# A two-helix minibinder against a bacterial cytosine methyltransferase

Our target was a bacterial cytosine methyltransferase, or possibly one domain of it: MPLRLNNRVALKLRRRELRSSLTPAEARLWTALQHRKLEGRKFRRQHSFGQFVLDFYCPSEKLAIELDGAAHDSEQADAADRRRDGFLASAGIRVVRYENRAVMGNLEGVLQHIRGYFGS

We began with this 65-residue binder: NDEKEELEYEIEFLKESIKNLEKNLKKLEKNAKSEDDYDFIAFMKVNIAAAKKQLRMLRKKLKKL

Every structure and every effect on binding that you will hear about came from computational prediction, not from measurement.

## The site

The target offered a largely hydrophobic surface, with Phe49, Phe52 and Tyr57 on strands and Phe87, Ser90 and Ala91 on a neighboring helix. A loop carried Gly50 and Gln51, while Lys42, Arg44 and Lys62 formed a positively charged rim.

The binder laid two helices across this surface. Helix 1 ran from the rim past target Phe49 to Ala91, and helix 2 covered target Phe52, Phe87 and the loop. A script chose the edits, always in the binder, and each mutant was built on the best design so far, which I'll call the current lead.

## Helix 1 and the target's strands

We start with p.Phe13Met and p.Leu21Arg versus the current lead: much weaker predicted binding. Binder Phe13 had rested against target Tyr57, Lys62 and Ile93, and Leu21 against target Phe87, Ser90 and Ala91. The mutant could not be placed reliably. Burying arginine's charge in that greasy patch was a plausible cause, though the edits were not separated.

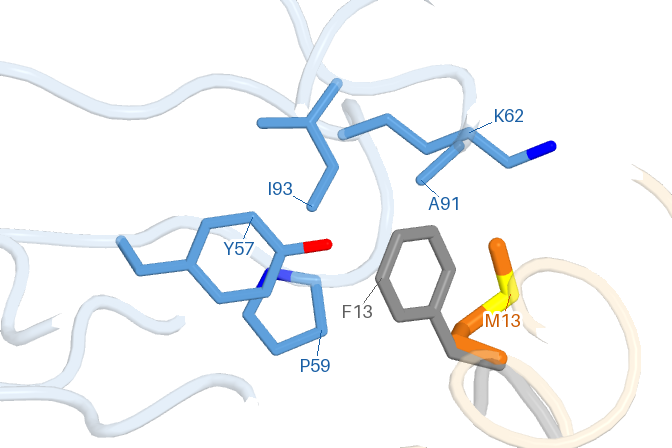
Here p.Phe13Met is laid onto the earlier pose near target Tyr57, Lys62 and Ile93, with the old side chain gray, the new one orange and target residues blue. Only one of the repeated predictions is pictured each time, with dashes for its possible hydrogen bonds; the discussion ignores those that don't recur across predictions.

In the mutant carrying p.Leu14Lys, p.Lys60Arg and p.Lys61Arg, the binder's modelled hold was weaker. Binder position 14 traded packing on target Phe49 for a hydrogen bond to the backbone of target Ser48, and binder Gln54 lost its own bond to that backbone. Positions 60 and 61 made no lasting contact before or after, so I suspect the lysine, despite some new contacts elsewhere.

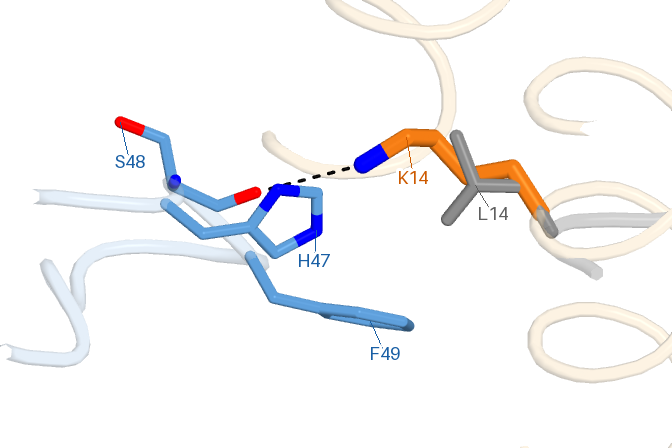
The p.Leu14Lys edit appears beside target His47, Ser48 and Phe49.

With p.Phe13Tyr, p.Ser17Val and p.Gln54Arg, predicted binding weakened sharply. No dependable pose emerged. Binder Ser17 had lain against target Phe49, and Gln54 had hydrogen-bonded to the backbone of target Ser48 and Gly50. All three replacements were larger, so crowding was one possibility.

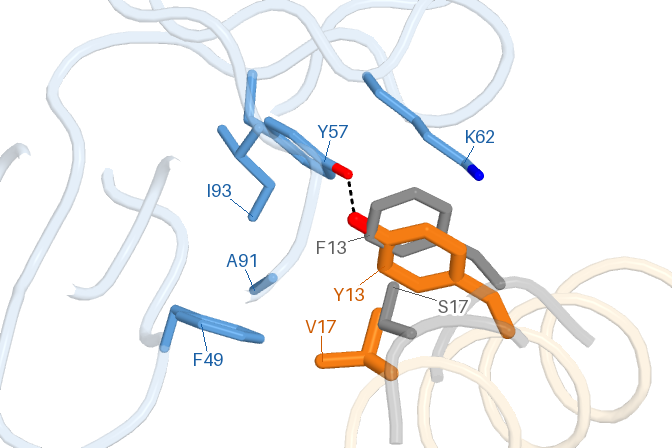
This view shows p.Phe13Tyr and p.Ser17Val with target Phe49, Tyr57 and Lys62.

## Helix 2 and the target's Phe52 and Phe87

Next came p.Asn20Ala, p.Asn47Gly and p.Lys63Ala, and against the current lead, computed binding was stronger. Binder Ala20 settled on target Ala91, which the asparagine had only grazed. Gly47 gave up the asparagine's packing on target Phe52 and Phe87, and position 63 stayed clear of the interface. Salt bridges to target Arg44 and Lys62 and a hydrogen bond to target Ser60 also disappeared, so the contacts hardly explained the gain. Perhaps smaller side chains let the helices sit more comfortably. This mutant became the current lead.

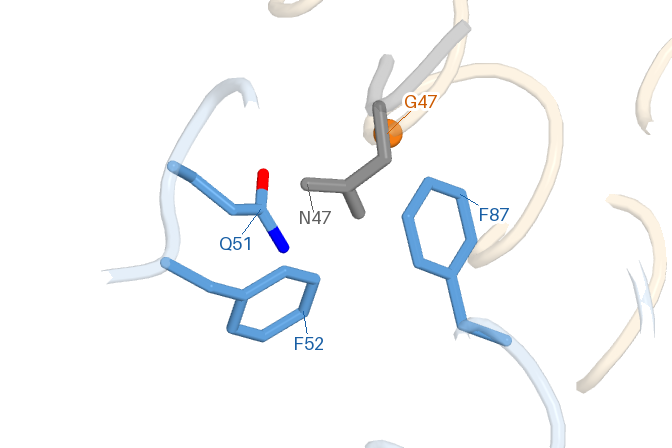
The p.Asn47Gly edit faces target Gln51, Phe52 and Phe87.

In the p.Phe13Leu, p.Leu14Met and p.Phe43Asp mutant, the predicted grip was far weaker. Its position on the target was uncertain. Binder Phe13 and Leu14 had both touched target Phe49, while Phe43 had packed against target Phe52 and Arg83. Exchanging that ring for a short, charged side chain was the harshest change, and my main suspect.

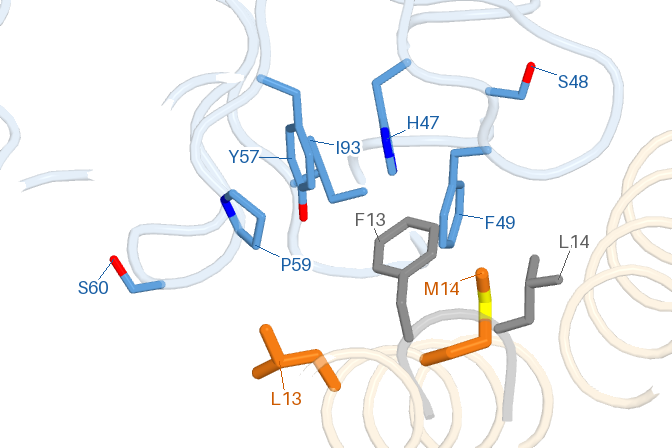
Here are p.Phe13Leu and p.Leu14Met near target His47, Phe49 and Tyr57.

With p.Phe43Asp and p.Ala50Thr, modelled binding fell steeply. Again there was no trustworthy pose. Aspartate could in principle have paired with target Arg83, but it could not cover target Phe52 as a ring did. The branched threonine may also have crowded target Gly50, where binder Ala50 had sat.

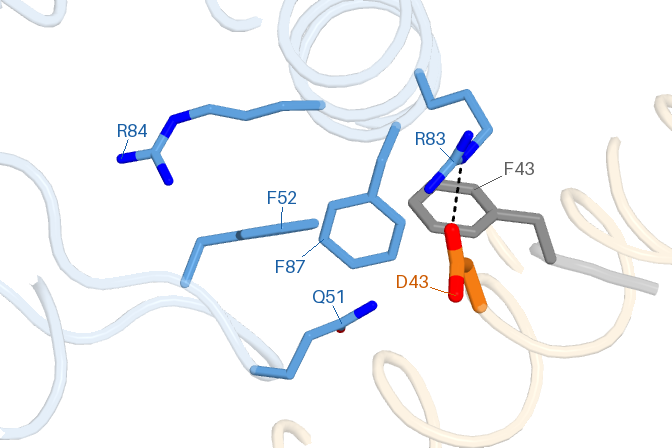
The p.Phe43Asp edit is drawn with target Phe52, Arg83 and Phe87.

For p.Phe43Gln, p.Val46Phe and p.Gly47Met versus the current lead, the prediction was much weaker binding. The complex could not be modelled with confidence. Binder positions 46 and 47 had only brushed target Gln51, and both gained bulk. Every polar replacement of binder Phe43 had now accompanied a lost pose, suggesting that the ring mattered, although it was never changed alone.

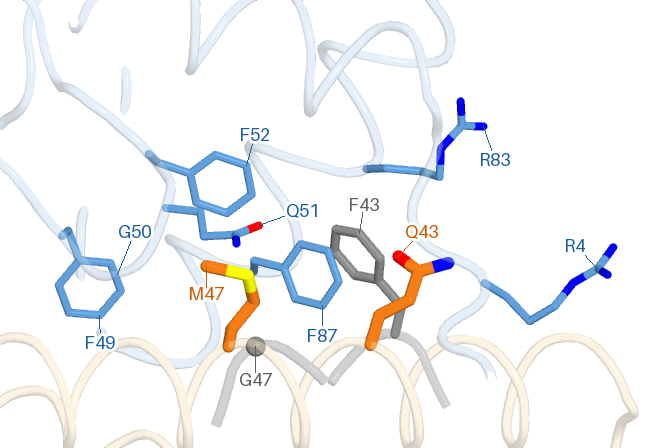
This close-up places p.Phe43Gln and p.Gly47Met by target Gln51, Phe52 and Phe87.

## Helix 1 from the charged rim to Ala91

In the p.Tyr9Trp and p.Phe13Met mutant, the expected hold on the target was essentially unchanged. Binder position 9 kept target Pro59 but let go of Arg44, which regained its salt bridge with binder Glu10. Met13 touched target Pro59 in place of the phenylalanine's His47, Phe49, Tyr57 and Ile93. Evidently position 13 could do without a ring here, which pointed back to Arg21 as the likelier trouble in the first mutant. The current lead stayed.

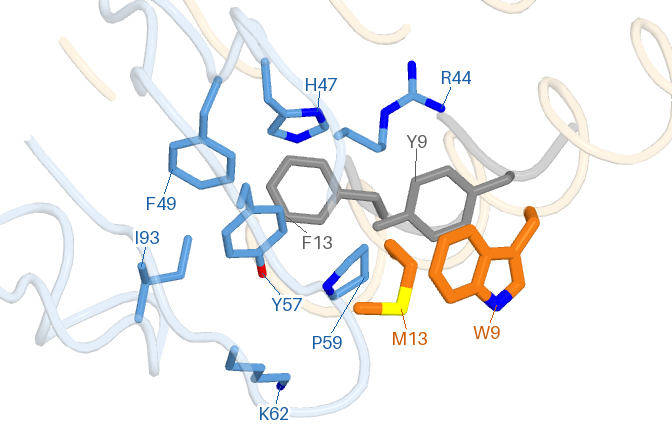
The edits p.Tyr9Trp and p.Phe13Met appear with target Arg44, Tyr57 and Pro59.

With p.Glu6Asp, p.Met44Pro and p.Ile48Val, predicted binding dropped a long way. No convincing pose remained. Binder Glu6 had formed salt bridges with target Lys42 and Arg44, Met44 had packed on target Phe87 and Ser90, and Ile48 had skimmed Phe87. Aspartate shortened the acid's reach, but a proline inside helix 2, unable to donate a backbone hydrogen bond, seemed the greater hazard.

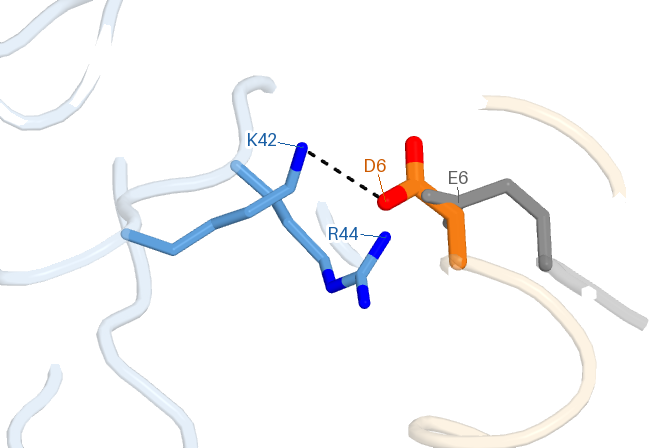
The p.Glu6Asp edit is shown beside target Lys42 and Arg44.

Now take p.Glu6Gln, p.Tyr9His and p.Leu21Phe against the current lead: far weaker computed binding. This mutant also lacked a reliable placement. Glutamine removed the charge facing target Lys42 and Arg44, and histidine offered less surface to target Pro59. Phenylalanine may have overfilled the space that binder Leu21 occupied among target Phe49, Phe87, Ser90 and Ala91.

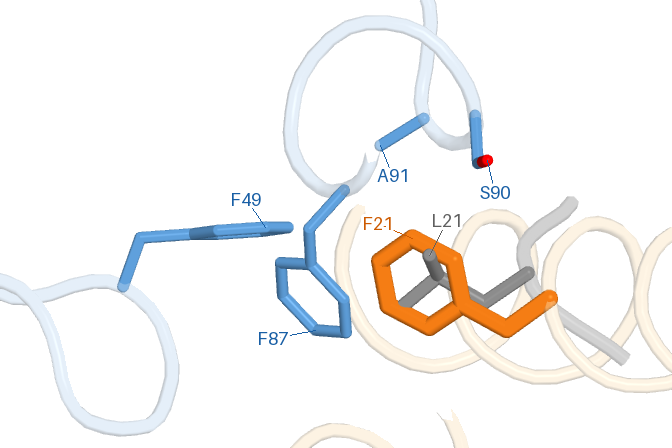
Here p.Leu21Phe sits among target Phe49, Phe87, Ser90 and Ala91.

In the p.Phe13Ile and p.Ala51Val mutant, the binder's predicted hold was stronger. Binder Ile13 touched target Pro59, leaving the broader patch the ring had covered. Val51 packed against target Phe49, Gly50 and Phe87, where alanine had scarcely reached, and binder Phe43 picked up target Phe87 as well. Filling that hydrophobic gap was an appealing explanation, but either edit could have contributed. Both passed into the current lead.

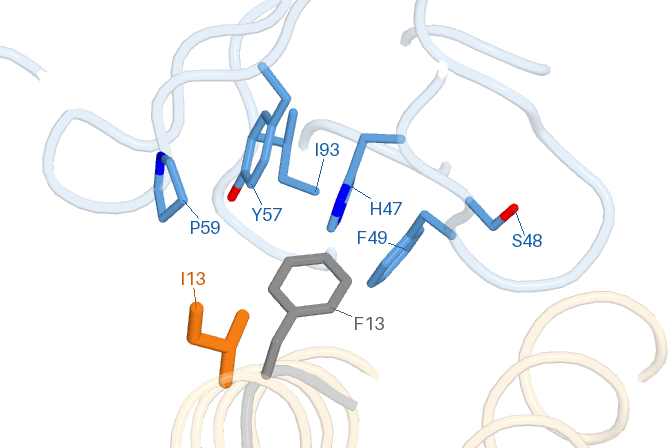
The p.Phe13Ile edit is drawn near target Phe49, Tyr57 and Pro59.

## The target's Gly50 and Gln51 loop

With p.Ala20Gln and p.Ala50Ile, modelled binding weakened greatly. The binder shifted, and its position 50 moved from target Gly50 and Gln51 onto Phe52, Phe87 and Leu88. Binder Gln20 lost target Ala91, Phe43 lost target Phe87, and Gln54 lost its bond to target Ser48. The isoleucine may have found hydrophobic partners at the expense of the overall fit.

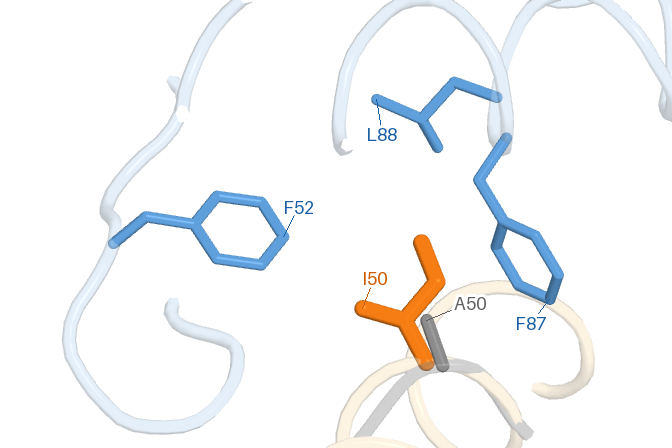
This view shows p.Ala50Ile with target Phe52, Phe87 and Leu88, the old binder laid onto the new pose.

Then came p.Glu35Ala, p.Ala50Asp and p.Arg59Glu, which compared with the current lead gave stronger predicted binding. Binder Asp50 kept the packing on target Gly50 and Gln51 and added a hydrogen bond to Gln51, a natural partner for a carboxylate. Binder Leu21 also picked up target Phe49. Positions 35 and 59 had no consistent contact either way, so aspartate was the likeliest contributor, though not a proven one. All three edits joined the current lead.

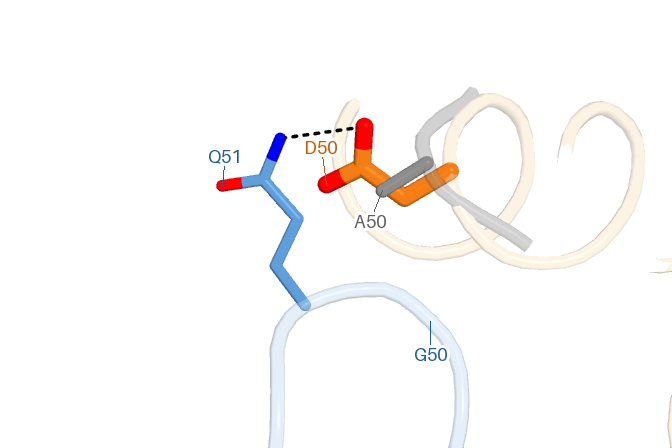
The p.Ala50Asp edit lies beside target Gly50 and Gln51.

## The Tyr57 patch and the edges of the site

In the p.Glu10Val and p.Ser17Tyr mutant, the computed hold was much weaker. Binder Val10 could not keep the salt bridge to target Arg44. Tyr17 retained target Phe49, reached Ile93 and hydrogen-bonded to Tyr57, yet binder Leu21 lost target Phe49 and Phe43 lost target Phe52. The large ring may have propped the helices away from their other partners.

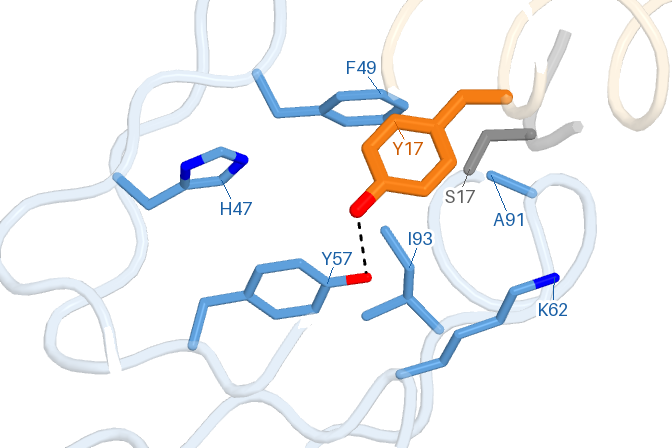
Here p.Ser17Tyr appears with target Phe49, Tyr57 and Ile93.

With p.Ile13Phe, p.Ala20Asn and p.Gly47Met, predicted binding weakened. Binder Phe13 returned to target Phe49, Tyr57 and Ile93, Asn20 bonded to the backbone of target Ala91, and Met47 packed against target Gln51, Phe52 and Phe87. These gains did not explain the decline, although binder Leu21 again came off target Phe49.

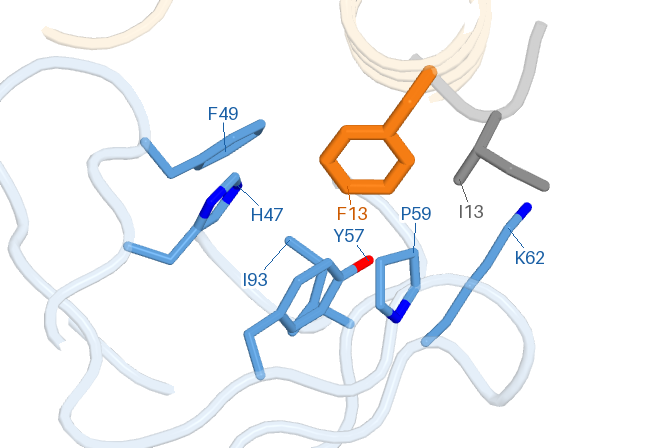
The p.Ile13Phe edit is shown among target Phe49, Tyr57, Pro59 and Ile93.

For p.Ile13Phe and p.Gln54Glu versus the current lead, expected binding was far weaker. Binder Phe13 found the same patch, while Leu21 lost target Phe49 and Glu16 lost its salt bridge to target Lys62. Glu54 still bonded to target Ser48 and the Gly50 backbone, but no longer to the Ser48 backbone. Unlike glutamine, a charged glutamate cannot donate a hydrogen bond, which may have added to any cost of the ring.

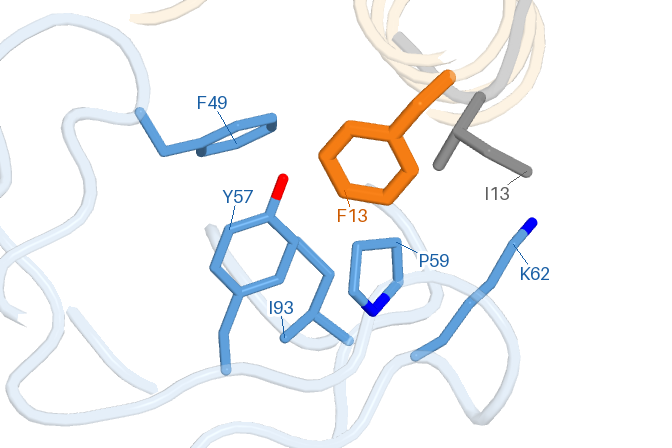
This close-up shows p.Ile13Phe near target Phe49, Tyr57 and Lys62.

In the p.Glu6Arg, p.Tyr9Met and p.Asp50Pro mutant, the binder's modelled grip was weaker. Binder Arg6 lost the salt bridge to target Lys42, as expected of like charges, and position 9 remained peripheral. Pro50 still touched target Gly50 but gave up Gln51. Either lost polar contact could have mattered.

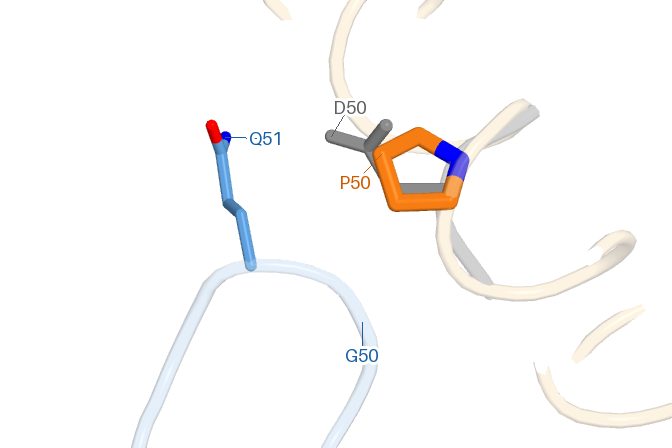
The p.Asp50Pro edit is drawn against target Gly50 and Gln51.

With p.Glu6Leu, p.Leu21Met and p.Asp39Ile, predicted binding declined steeply. Binder Leu6 lost target Lys42, and position 39 lost its faint touch on target Arg83. Met21 kept leucine's partners, but nearby binder Ala20 and Asn24 stopped packing on target Ala91 and Ser90. New contacts to target Lys62 and the Ala91 backbone apparently did not compensate.

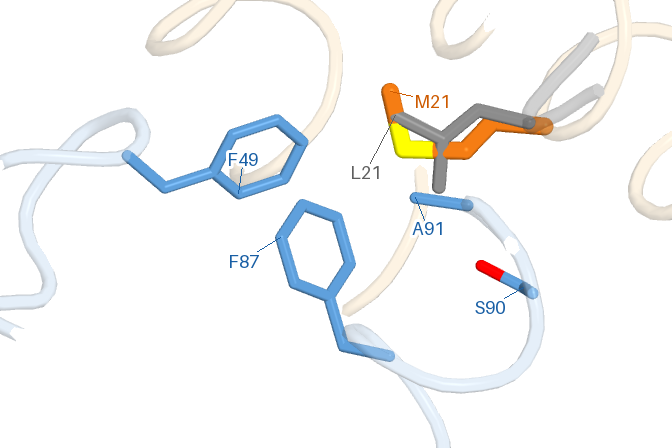
Here p.Leu21Met appears with target Phe49, Phe87, Ser90 and Ala91.

## What this target asked of a binder

The best design overall came from the p.Glu35Ala, p.Ala50Asp and p.Arg59Glu mutant, which had inherited p.Phe13Ile, p.Asn20Ala, p.Asn47Gly, p.Ala51Val and p.Lys63Ala. It had a confidently modelled interface and was predicted to bind far better than the starting design.

Its sequence was: NDEKEELEYEIEILKESIKALEKNLKKLEKNAKSADDYDFIAFMKVGIADVKKQLRMLEKKLAKL

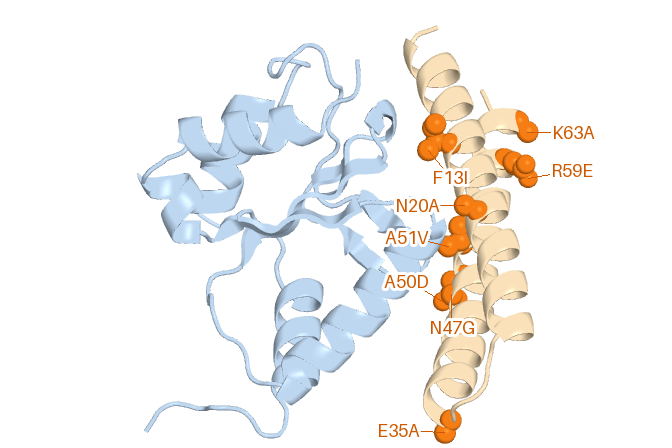
The whole final complex has the target in pale blue, the binder in pale orange and the side chains that differ from the start as orange spheres.

Since edits always came in groups, each lesson was an inference. The predictions favored a snug hydrophobic center around target Phe49, Phe52 and Phe87, supplied by binder Leu14, Leu21, Phe43, Met44 and Val51. They favored modest side chains alongside, with isoleucine at binder position 13, serine at 17, alanine at 20 and glycine at 47.

At the edges, they favored matched polar groups: binder Asp50 for target Gln51, Gln54 for the backbone of target Ser48 and Gly50, and Asn24 for that of target Ser90. Binder Glu6, Glu10 and Glu16 answered target Lys42, Arg44 and Lys62, respectively.

They disfavored charged or polar replacements at binder positions 14, 21 and 43, proline within helix 2, loss of the glutamates at 6 and 10, and large side chains at 17, 20 and 47. Extra contacts at an edited position often failed to help predicted binding when the binder loosened elsewhere on the target's phenylalanines.